# Nineteen Substitutions Against a Dockerin Domain

The target is a dockerin domain-containing protein from the bacterium Acetivibrio mesophilus; dockerins are the small modules that plug into cohesin domains when cellulosomes assemble. The binder is a nanobody. Every structure and every change in binding described here is computed by a model; none has been measured. Numbering runs sequentially along each chain as shown.

Target sequence: MPTPTHKPTSMPTTTHKPTPITTAICVPTPTPTSSVEILYGDLNNDNNVNSTDVTYMKRFLLGRLNTLPNPEVADVNQDGKINSTDLTILRRYILRRISSLPI

Starting nanobody: QVQLVESGGGLVQAGGSLKVSCAASGRTIKYYDLAWFRQAPGKEREFVSGIDTDGTAKYADSVKGRFTISRDNTKNTVSLQMDSLKPEDTAVYYCAAAVRPGGFYEGPSAFPYWGQGTQVTVSS

This is the structural model for those sequences.
Amino acid sequence: MPTPTHKPTSMPTTTHKPTPITTAICVPTPTPTSSVEILYGDLNNDNNVNSTDVTYMKRFLLGRLNTLPNPEVADVNQDGKINSTDLTILRRYILRRISSLPI
Amino acid sequence: QVQLVESGGGLVQAGGSLKVSCAASGRTIKYYDLAWFRQAPGKEREFVSGIDTDGTAKYADSVKGRFTISRDNTKNTVSLQMDSLKPEDTAVYYCAAAVRPGGFYEGPSAFPYWGQGTQVTVSS
């Protein structure tokens, strides 16, 4: 609402409701720079680590892809390279032979 | 996504030197193969130089011995030092990036990410 007359009324069709009564928080708060949102092994960026990611890694290593949404998550042993070692580790993780990523 | 911005272009006399740089943001360039391409008016974009994730450089025959590519993963930049410039080097120079499992490809179709280009003009 760009005009100042009806401050308590808001919109846009919303599921917001309880009246936030309050002060508008229109100032963008800087997000703390935490790097904990990386999901290692999630090559196709669907927030899961499963056999689809293994297929994605295989296609990448065969040269059928020339980009990854976030290359860092493919480097699951954090050696700075994305190669067949990472594929092996990802398979072991999905088979529950490795309990967490990265290693 | 990685975003690329070139700088350092300009006008230089034949025989002179110029350095163009490409600043990357959004992702570290550590995992990317990086390349410079150029496009002169009325011509197709052509490979100039590339550098892989291990720091191994390649050069087109027409620039070999005159141009030097380098990458600085700490500053997130790739640079092209161009010496002994000729009028034939006049072009828009583009920075490009790709993630590949090994092996470097010189075709522009191998690169999904591109900068906007910087003009290099070499006068006689």
């Amino acid at each position: 609402m760009p005009t100042p007359t009806h401050k308590p009324t808001s919109m846009p069709t919303t599921t917001h409701k309880p009246t936030p009564i309050t002060t508008a928080i229109c100032v963008p708060t800087p997000t703390p720079t935490s790097s904990v949102e990386i999901l290692y092994g999630d090559l196709n960026n669907d927030n899961n680590v499963n056999s689809t990611d293994v297929t994605y890694m295989k296609r990448f290593l065969l040269g059928r892809l020339n980009t990854l949404p976030n290359p860092e998550v493919a480097d699951v042993n954090q050696d700075g390279k994305i190669n067949s070692t990472d594929l092996t580790i990802l398979r072991r993780y999905i088979l529950r032979r490795i309990s967490s990523l990265p290693i | 996504q990685v975003q690329l911005v070139e700088s350092g272009g300009g006008l230089v006399q034949a025989g002179g030197s110029l350095k163009v740089s490409c600043a990357a943001s959004g992702r570290t360039i550590k995992y990317y193969d990086l390349a410079w391409f150029r496009q002169a008016p009325g011509k197709e974009r052509e490979f100039v130089s590339g550098i892989d994730t291990d720091g191994t450089a390649k050069y087109a025959d027409s620039v070999k011995g005159r141009f030097t590519i380098s990458r600085d993963n700490t500053k997130n930049t790739v640079s092209l030092q161009m010496d002994s410039l000729k009028p034939e080097d006049t072009a828009v120079y583009y920075c490009a990036a790709a993630v590949r499992p090994g092996g470097f490809y010189e075709g522009p179709s191998a690169f999904p990410y591109w900068g906007q280009g910087t003009q290099v003009t070499v006068s006689s």

The site on the target joins helix residues Phe60, Leu61, Pro71 and Glu72 to loop residues running from Gly63 to Asn70, with Asp75 and the stretch from Gly80 to Asn83 alongside. It is part greasy, part polar. In the starting design, CDR1 of the binder supplies Arg27, which hydrogen-bonds to the backbone of the target's Pro69, and Tyr31, which lies against Pro71, Glu72, Asp75, Gly80 and Ile82 and hydrogen-bonds to Asp75. Tyr32 rests on Pro71. In CDR2, Asp54 forms a salt bridge with Lys81. CDR3 brings Val99, Pro101, Ala110, Pro112 and Tyr113 to Phe60, Leu61, Asn66, Thr67 and Pro71. Each question below applies its substitutions to the running best, which at first is this starting design.

1. In a hypothetical where the running best acquires valine 99 to methionine and alanine 110 to serine, both in CDR3, which direction would binding move? Downward, the model predicts. Val99 packs on the target's Phe60 and Pro71 and pairs backbone to backbone with Asn66, while Ala110 hydrogen-bonds to Asn66 through its own backbone. The model cannot place either replacement with confidence, and the pair leaves the blame undivided. The running best is unchanged.

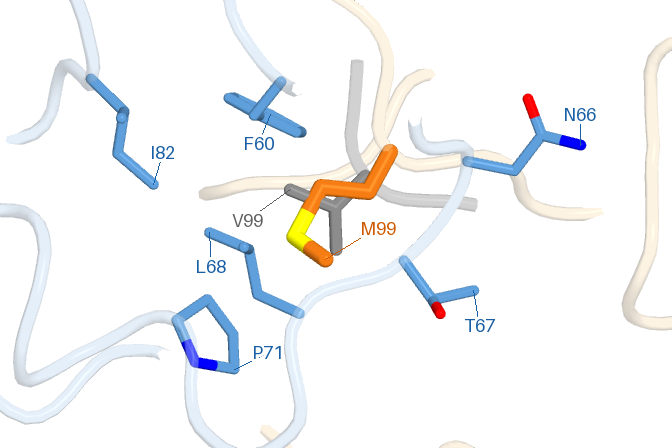
Close-up of valine 99 to methionine, with the old side chain in gray, the new one in orange and target residues, including Phe60, Asn66 and Pro71, in blue. The close-ups each come from a single predicted structure, whose polar contacts are dashed; the text goes by what most predictions agree on, which may be fewer bonds.

2. Should I expect aspartate 54 to arginine in CDR2, with phenylalanine 111 to leucine in CDR3, to leave binding to the target intact, or change it? Change it, for the worse, by prediction. Asp54 holds a salt bridge with the target's Lys81; Phe111 only grazes Asn66. Neither new residue has a trustworthy position. Arginine would probably repel Lys81, since both are positive, though leucine's share is unknown. The starting design remains the one to beat.

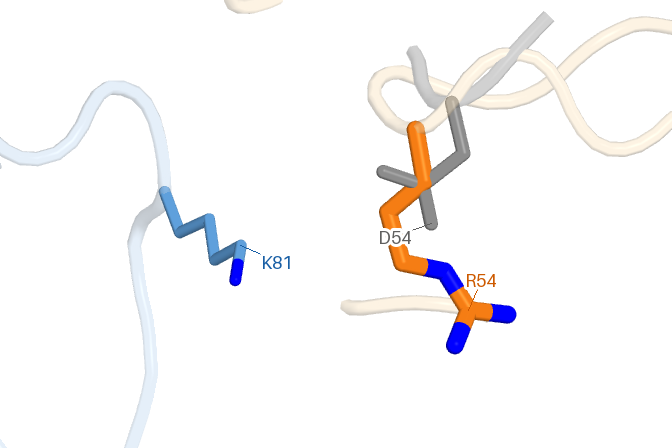
Close-up of aspartate 54 to arginine, with the target's Lys81.

3. What's the binding verdict on arginine 100 to isoleucine, in CDR3? Unfavorable: weaker binding is expected. Arg100 makes only slight contact with the target's Phe60, and the model is unsure where isoleucine goes. One possible reason is the loss of a charged, polar side chain beside a partly polar loop, but the contacts alone do not settle it. The substitution is not kept.

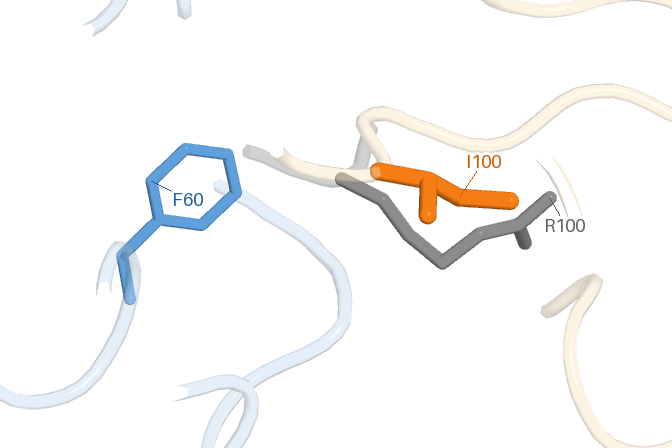
Close-up of arginine 100 to isoleucine, with the target's Phe60.

4. If we make alanine 110 to asparagine in CDR3, do we lose affinity? No, predicted affinity is about the same. Ala110 offers a backbone hydrogen bond to the target's Asn66, and asparagine keeps no lasting contact with the target. Perhaps that single bond contributes little here. With no gain to show, the design is set aside.

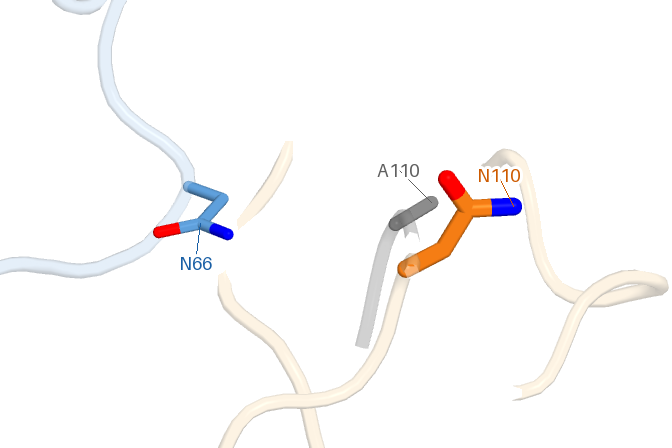
Close-up of alanine 110 to asparagine, with the target's Asn66.

5. Answer with up, down, or flat: how does the tyrosine 113 to histidine variant affect binding? Up, according to the model. Tyr113, late in CDR3, hydrogen-bonds to the target's Thr67 and packs against it, and His113 does both as well. The visible difference is next door, where Pro112 now touches Thr67 in addition to Asn66. Histidine's smaller ring may let the loop settle closer. His113 is carried forward in the new running best.

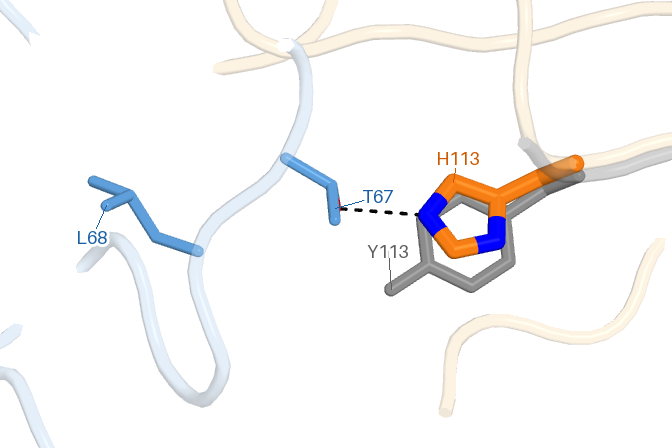
Close-up of tyrosine 113 to histidine, with the target's Thr67 and Leu68.

6. Suppose the running best, now with His113, acquires alanine 110 to valine: which direction would binding move? Downward, and by a wide margin, in the prediction. Ala110 still gives its backbone hydrogen bond to the target's Asn66, and valine has no reliable placement. Valine's extra bulk may disturb that close backbone approach. Alanine stays at 110.

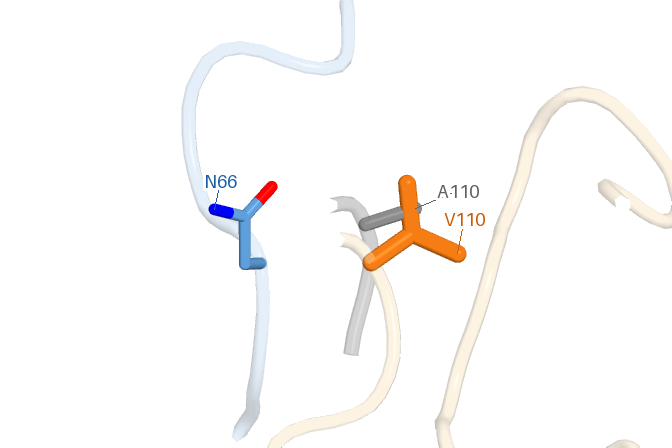
Close-up of alanine 110 to valine, with the target's Asn66.

7. Should I expect valine 99 to methionine, this time alone, to leave binding to the target intact, or change it? Change it, much for the worse, the computation says. Val99 now packs on the target's Phe60, Thr67 and Pro71 and keeps its backbone pairing with Asn66. Methionine's position is uncertain; its longer side chain probably fits this close packing poorly. Here the loss belongs to this substitution alone, and Val99 stays.

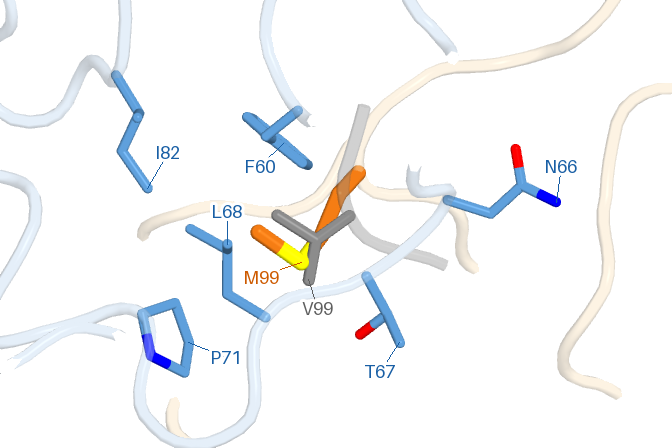
Close-up of valine 99 to methionine, with target residues including Phe60, Asn66, Thr67 and Pro71.

8. What's the binding verdict on proline 112 to glutamine, in CDR3? Unfavorable: far weaker binding is predicted. Pro112 lies against the target's Asn66 and Thr67, and the model finds no dependable place for glutamine. Exchanging a compact, rigid residue for a flexible, polar one likely costs the loop its shape. Pro112 is retained.

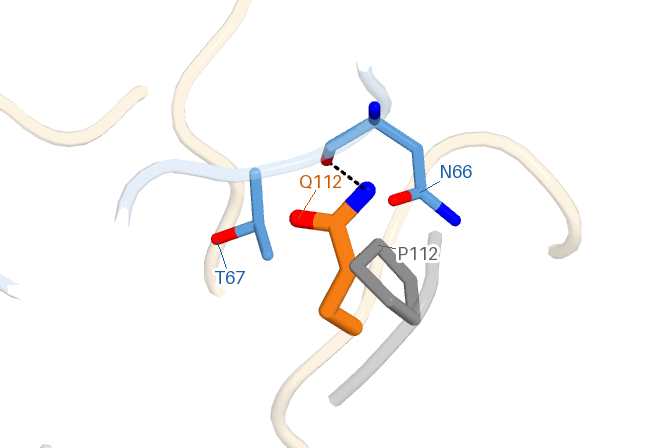
Close-up of proline 112 to glutamine, with the target's Asn66 and Thr67.

9. If we make alanine 98 to threonine and proline 101 to tyrosine, both in CDR3, do we lose affinity? No, we gain it, by the model's estimate. Ala98 hardly meets the target's Asn66, whereas the side chain of Thr98 hydrogen-bonds to that residue's backbone. Pro101 packs on Phe60 and Leu61; Tyr101 covers both and adds Asn83. Arg100 also gains a hydrogen bond to the backbone of Gly63, while Ala110 gives up its bond to Asn66. The larger, partly polar tyrosine plausibly helps, but the two substitutions are not separated. Both join His113 in the new running best.

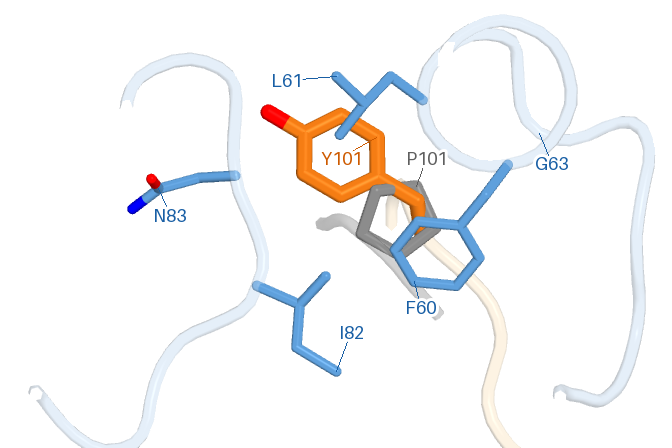
Close-up of proline 101 to tyrosine, with target residues including Phe60, Leu61, Gly63 and Asn83.

10. Answer with up, down, or flat: how does the variant with tyrosine 31 to glycine in CDR1 and tyrosine 101 to tryptophan in CDR3 affect binding? Down, and steeply, in the model's view. Tyr31 spans the target's Pro71, Glu72, Asp75, Gly80 and Ile82 and hydrogen-bonds to Asp75; Tyr101 covers Phe60, Leu61 and Asn83. Neither replacement is confidently placed. Glycine has no side chain to make Tyr31's contacts, a likely cost, but tryptophan's part cannot be isolated. Both tyrosines stay.

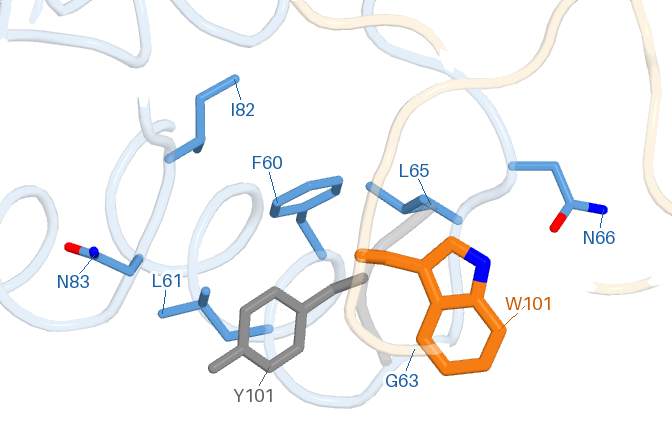
Close-up of tyrosine 101 to tryptophan, the variant laid onto the earlier design's pose, with target residues including Phe60, Leu61 and Asn83.

11. Let the running best acquire valine 99 to leucine and histidine 113 to tyrosine, both in CDR3: which direction would binding move? Downward, the prediction suggests. Leu99 still packs on the target's Thr67, Leu68 and Pro71 and pairs with Asn66, but it loses Phe60 and the backbone bond to Thr67. Tyr113 packs on Thr67 without the hydrogen bond His113 makes, and Thr98 loses its bond to Asn66. Fewer polar links probably explain the drop, with the two substitutions sharing it in unknown proportion. Val99 and His113 remain.

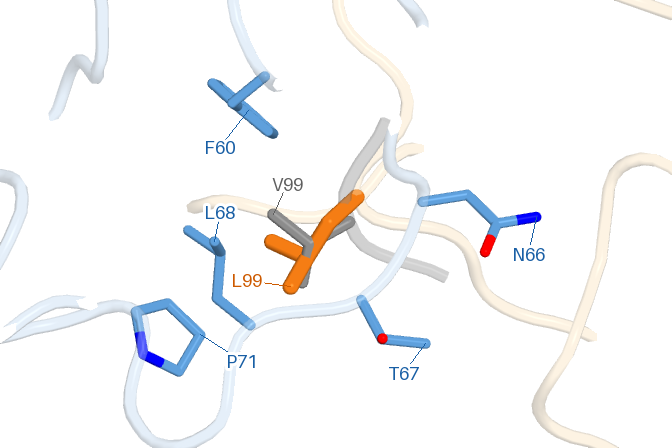
Close-up of valine 99 to leucine, with target residues including Phe60, Asn66, Thr67 and Pro71.

12. Should I expect phenylalanine 111 to tryptophan, in CDR3, to leave binding to the target intact, or change it? Change it, greatly for the worse, as modelled. Neither Phe111 nor Trp111 keeps a lasting contact with the target. The damage appears at its neighbors: Val99 loses its packing and backbone bond with Thr67, and His113 its packing there. The larger ring system may push the loop out of shape. Phe111 is kept.

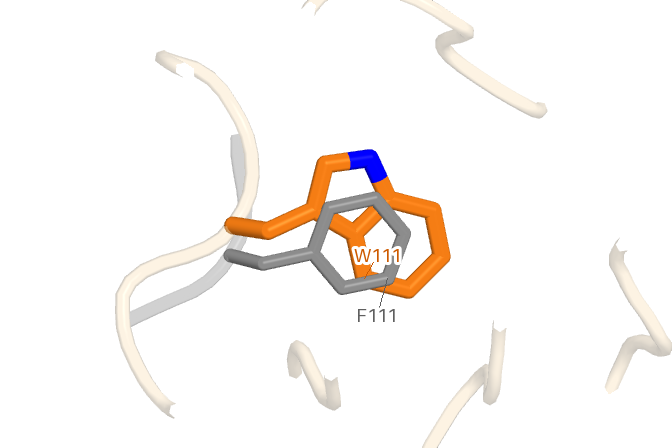
Close-up of phenylalanine 111 to tryptophan, where no target residue is close enough to be drawn.

13. What's the binding verdict on alanine 110 to valine, tried now beside Thr98, Tyr101 and His113? Favorable: stronger binding is predicted. Both Ala110 and Val110 merely brush the target's Asn66, so the contacts do not explain the gain. The same substitution looked harmful in question 6, when Ala110 still made its backbone bond to Asn66; with that bond already gone, valine may have less to disrupt. Val110 is carried forward, and this design becomes the running best.

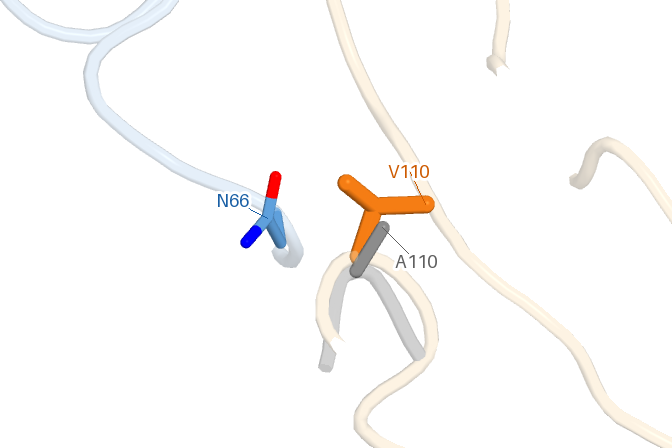
Close-up of alanine 110 to valine, with the target's Asn66.

14. If we make glycine 107 to leucine, in CDR3, do we lose affinity? Yes, predicted affinity falls sharply. Position 107 has no lasting target contact before or after. Arg100 gains packing on the target's Asn66, but Val99 loses its backbone bond to Thr67 and His113 its packing on the same residue. Glycine's flexibility is probably needed for the loop to hold its shape. Gly107 stays.

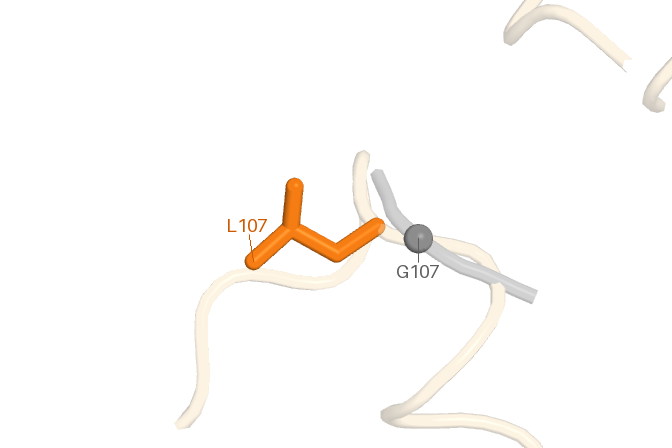
Close-up of glycine 107 to leucine, where no target residue is close enough to be drawn.

15. Answer with up, down, or flat: how does the glutamate 106 to arginine variant affect binding? Down, by a large predicted margin. Glu106, in CDR3, has no steady partner on the target, and arginine's position is unclear. The substitution reverses a charge, which may upset the loop, yet the contacts do not show how. Glu106 is retained.

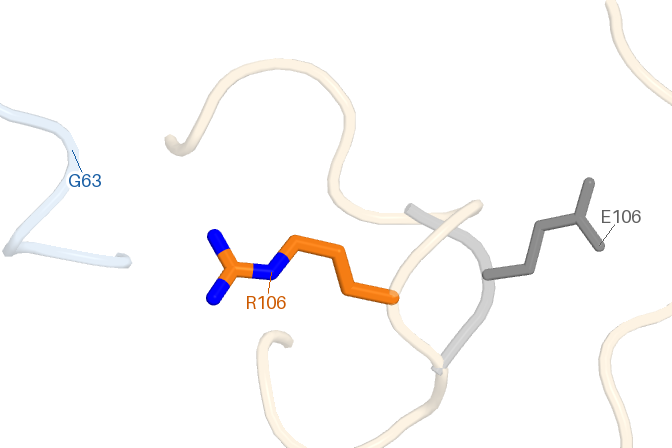
Close-up of glutamate 106 to arginine, the variant laid onto the earlier design's pose, with the target's Gly63.

16. Picture the running best acquiring tyrosine 101 to valine and histidine 113 to threonine, both in CDR3: which direction would binding move? Downward, heavily, in the model's estimate. Tyr101 packs on the target's Phe60, Leu61 and Asn83, and His113 packs on and hydrogen-bonds to Thr67. The replacements have no confident placement. Both are smaller and lack an aromatic ring, so lost contact surface is a fair inference, though not one to assign to either alone. Tyr101 and His113 stay.

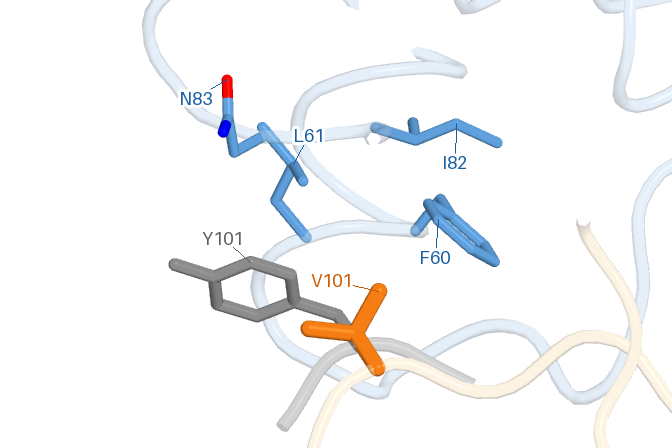
Close-up of tyrosine 101 to valine, with the target's Phe60, Leu61, Ile82 and Asn83.

17. Should I expect tyrosine 105 to serine, in CDR3, to leave binding to the target intact, or change it? Leave it about intact, the model indicates. Neither residue holds a steady contact with the target, so removing the aromatic ring likely gives up little at the interface. Without an improvement, Tyr105 remains.

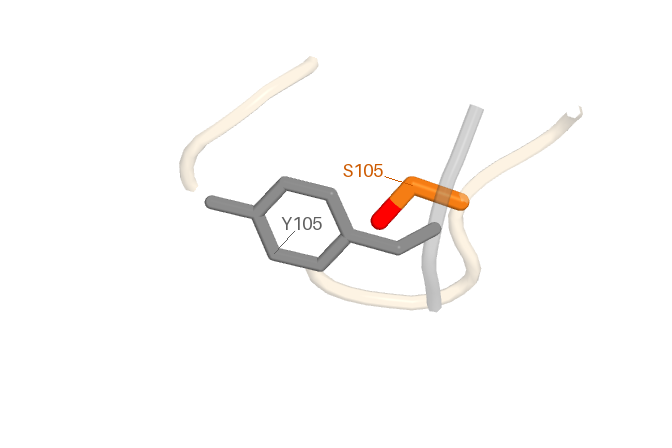
Close-up of tyrosine 105 to serine, where no target residue is close enough to be drawn.

18. What's the binding verdict on phenylalanine 111 to tryptophan, now with Val110 next to it? Unfavorable: much weaker binding is predicted. Position 111 again has no lasting target contact, but Val99 loses its backbone pairing with the target's Asn66. As in question 12, the added bulk may shift the loop. Phe111 stays.

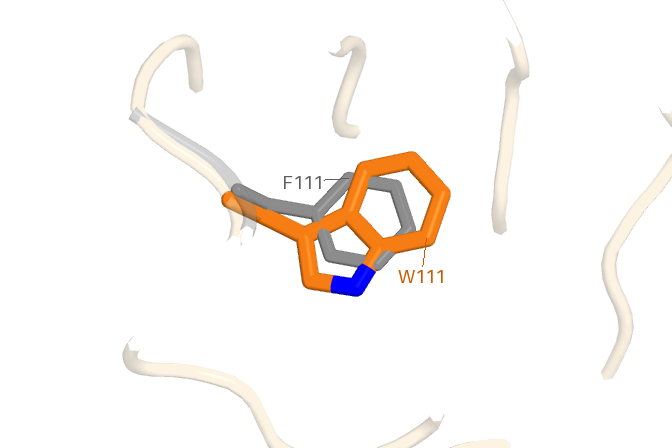
Close-up of phenylalanine 111 to tryptophan, where no target residue is close enough to be drawn.

19. If we make arginine 27 to tyrosine, in CDR1, do we lose affinity? Yes, a large loss is predicted. Arg27 hydrogen-bonds to the backbone of the target's Pro69 and packs on Asn70, and tyrosine cannot be placed with confidence. Arginine's long, charged side chain probably suits this polar spot better. Arg27 stays.

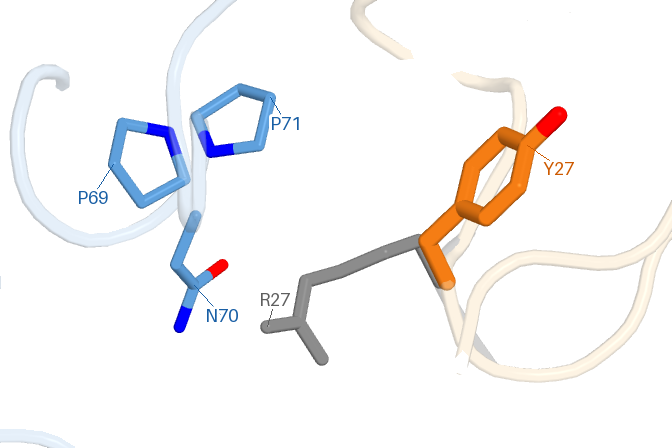
Close-up of arginine 27 to tyrosine, the variant laid onto the earlier design's pose, with the target's Pro69, Asn70 and Pro71.

The overall best is the design reached in question 13, which carries Thr98, Tyr101, Val110 and His113. Its predicted binding is far stronger than the starting design's, and the model is moderately confident in its interface.

Final nanobody: QVQLVESGGGLVQAGGSLKVSCAASGRTIKYYDLAWFRQAPGKEREFVSGIDTDGTAKYADSVKGRFTISRDNTKNTVSLQMDSLKPEDTAVYYCAATVRYGGFYEGPSVFPHWGQGTQVTVSS

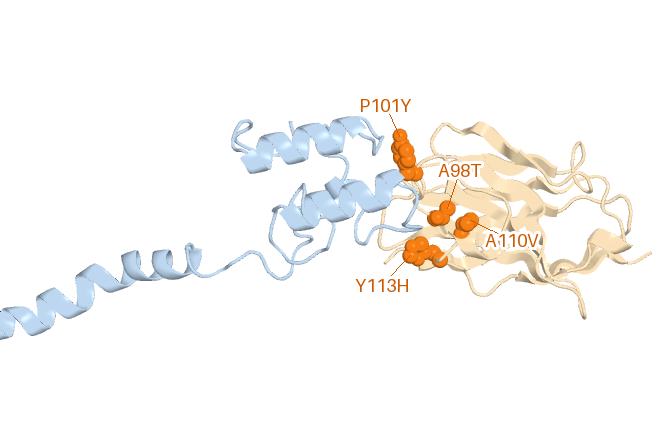
The whole final complex, with the target in pale blue, the binder in pale orange and the side chains that differ from the start as orange spheres.

What does this target want from a binder? The predictions favor a CDR3 that follows the loop around Asn66 and Thr67 closely. Position 99 wants a compact greasy side chain: valine beats methionine tested alone, and leucine fares worse in a pair. At 113, histidine is favored over tyrosine; threonine fails, but only alongside another change. Position 101 appears to want a broad aromatic residue over Phe60, Leu61 and Asn83, and tyrosine is the best seen, though every test there came with a partner. Threonine at 98 adds a polar link to Asn66, again with its own share unproven. Proline suits 112, and arginine looks preferable to isoleucine at 100.

In CDR1, the predictions favor a long, positive side chain at 27 for Pro69 and Asn70. Tyr31 makes broad contact around Pro71 and Asp75, but its value is tested only in a pair. In CDR2, a negative charge at 54 matches Lys81, with the same caution.

What should be avoided is bulk at 111, a side chain at 107 or a reversed charge at 106: these residues have no steady target contact, yet changing them is predicted to be costly. Position 105 is more forgiving. Position 110 depends on its surroundings, since valine there is unfavorable in one background and favorable in another, so a rejected substitution can merit a second look once its neighbors change.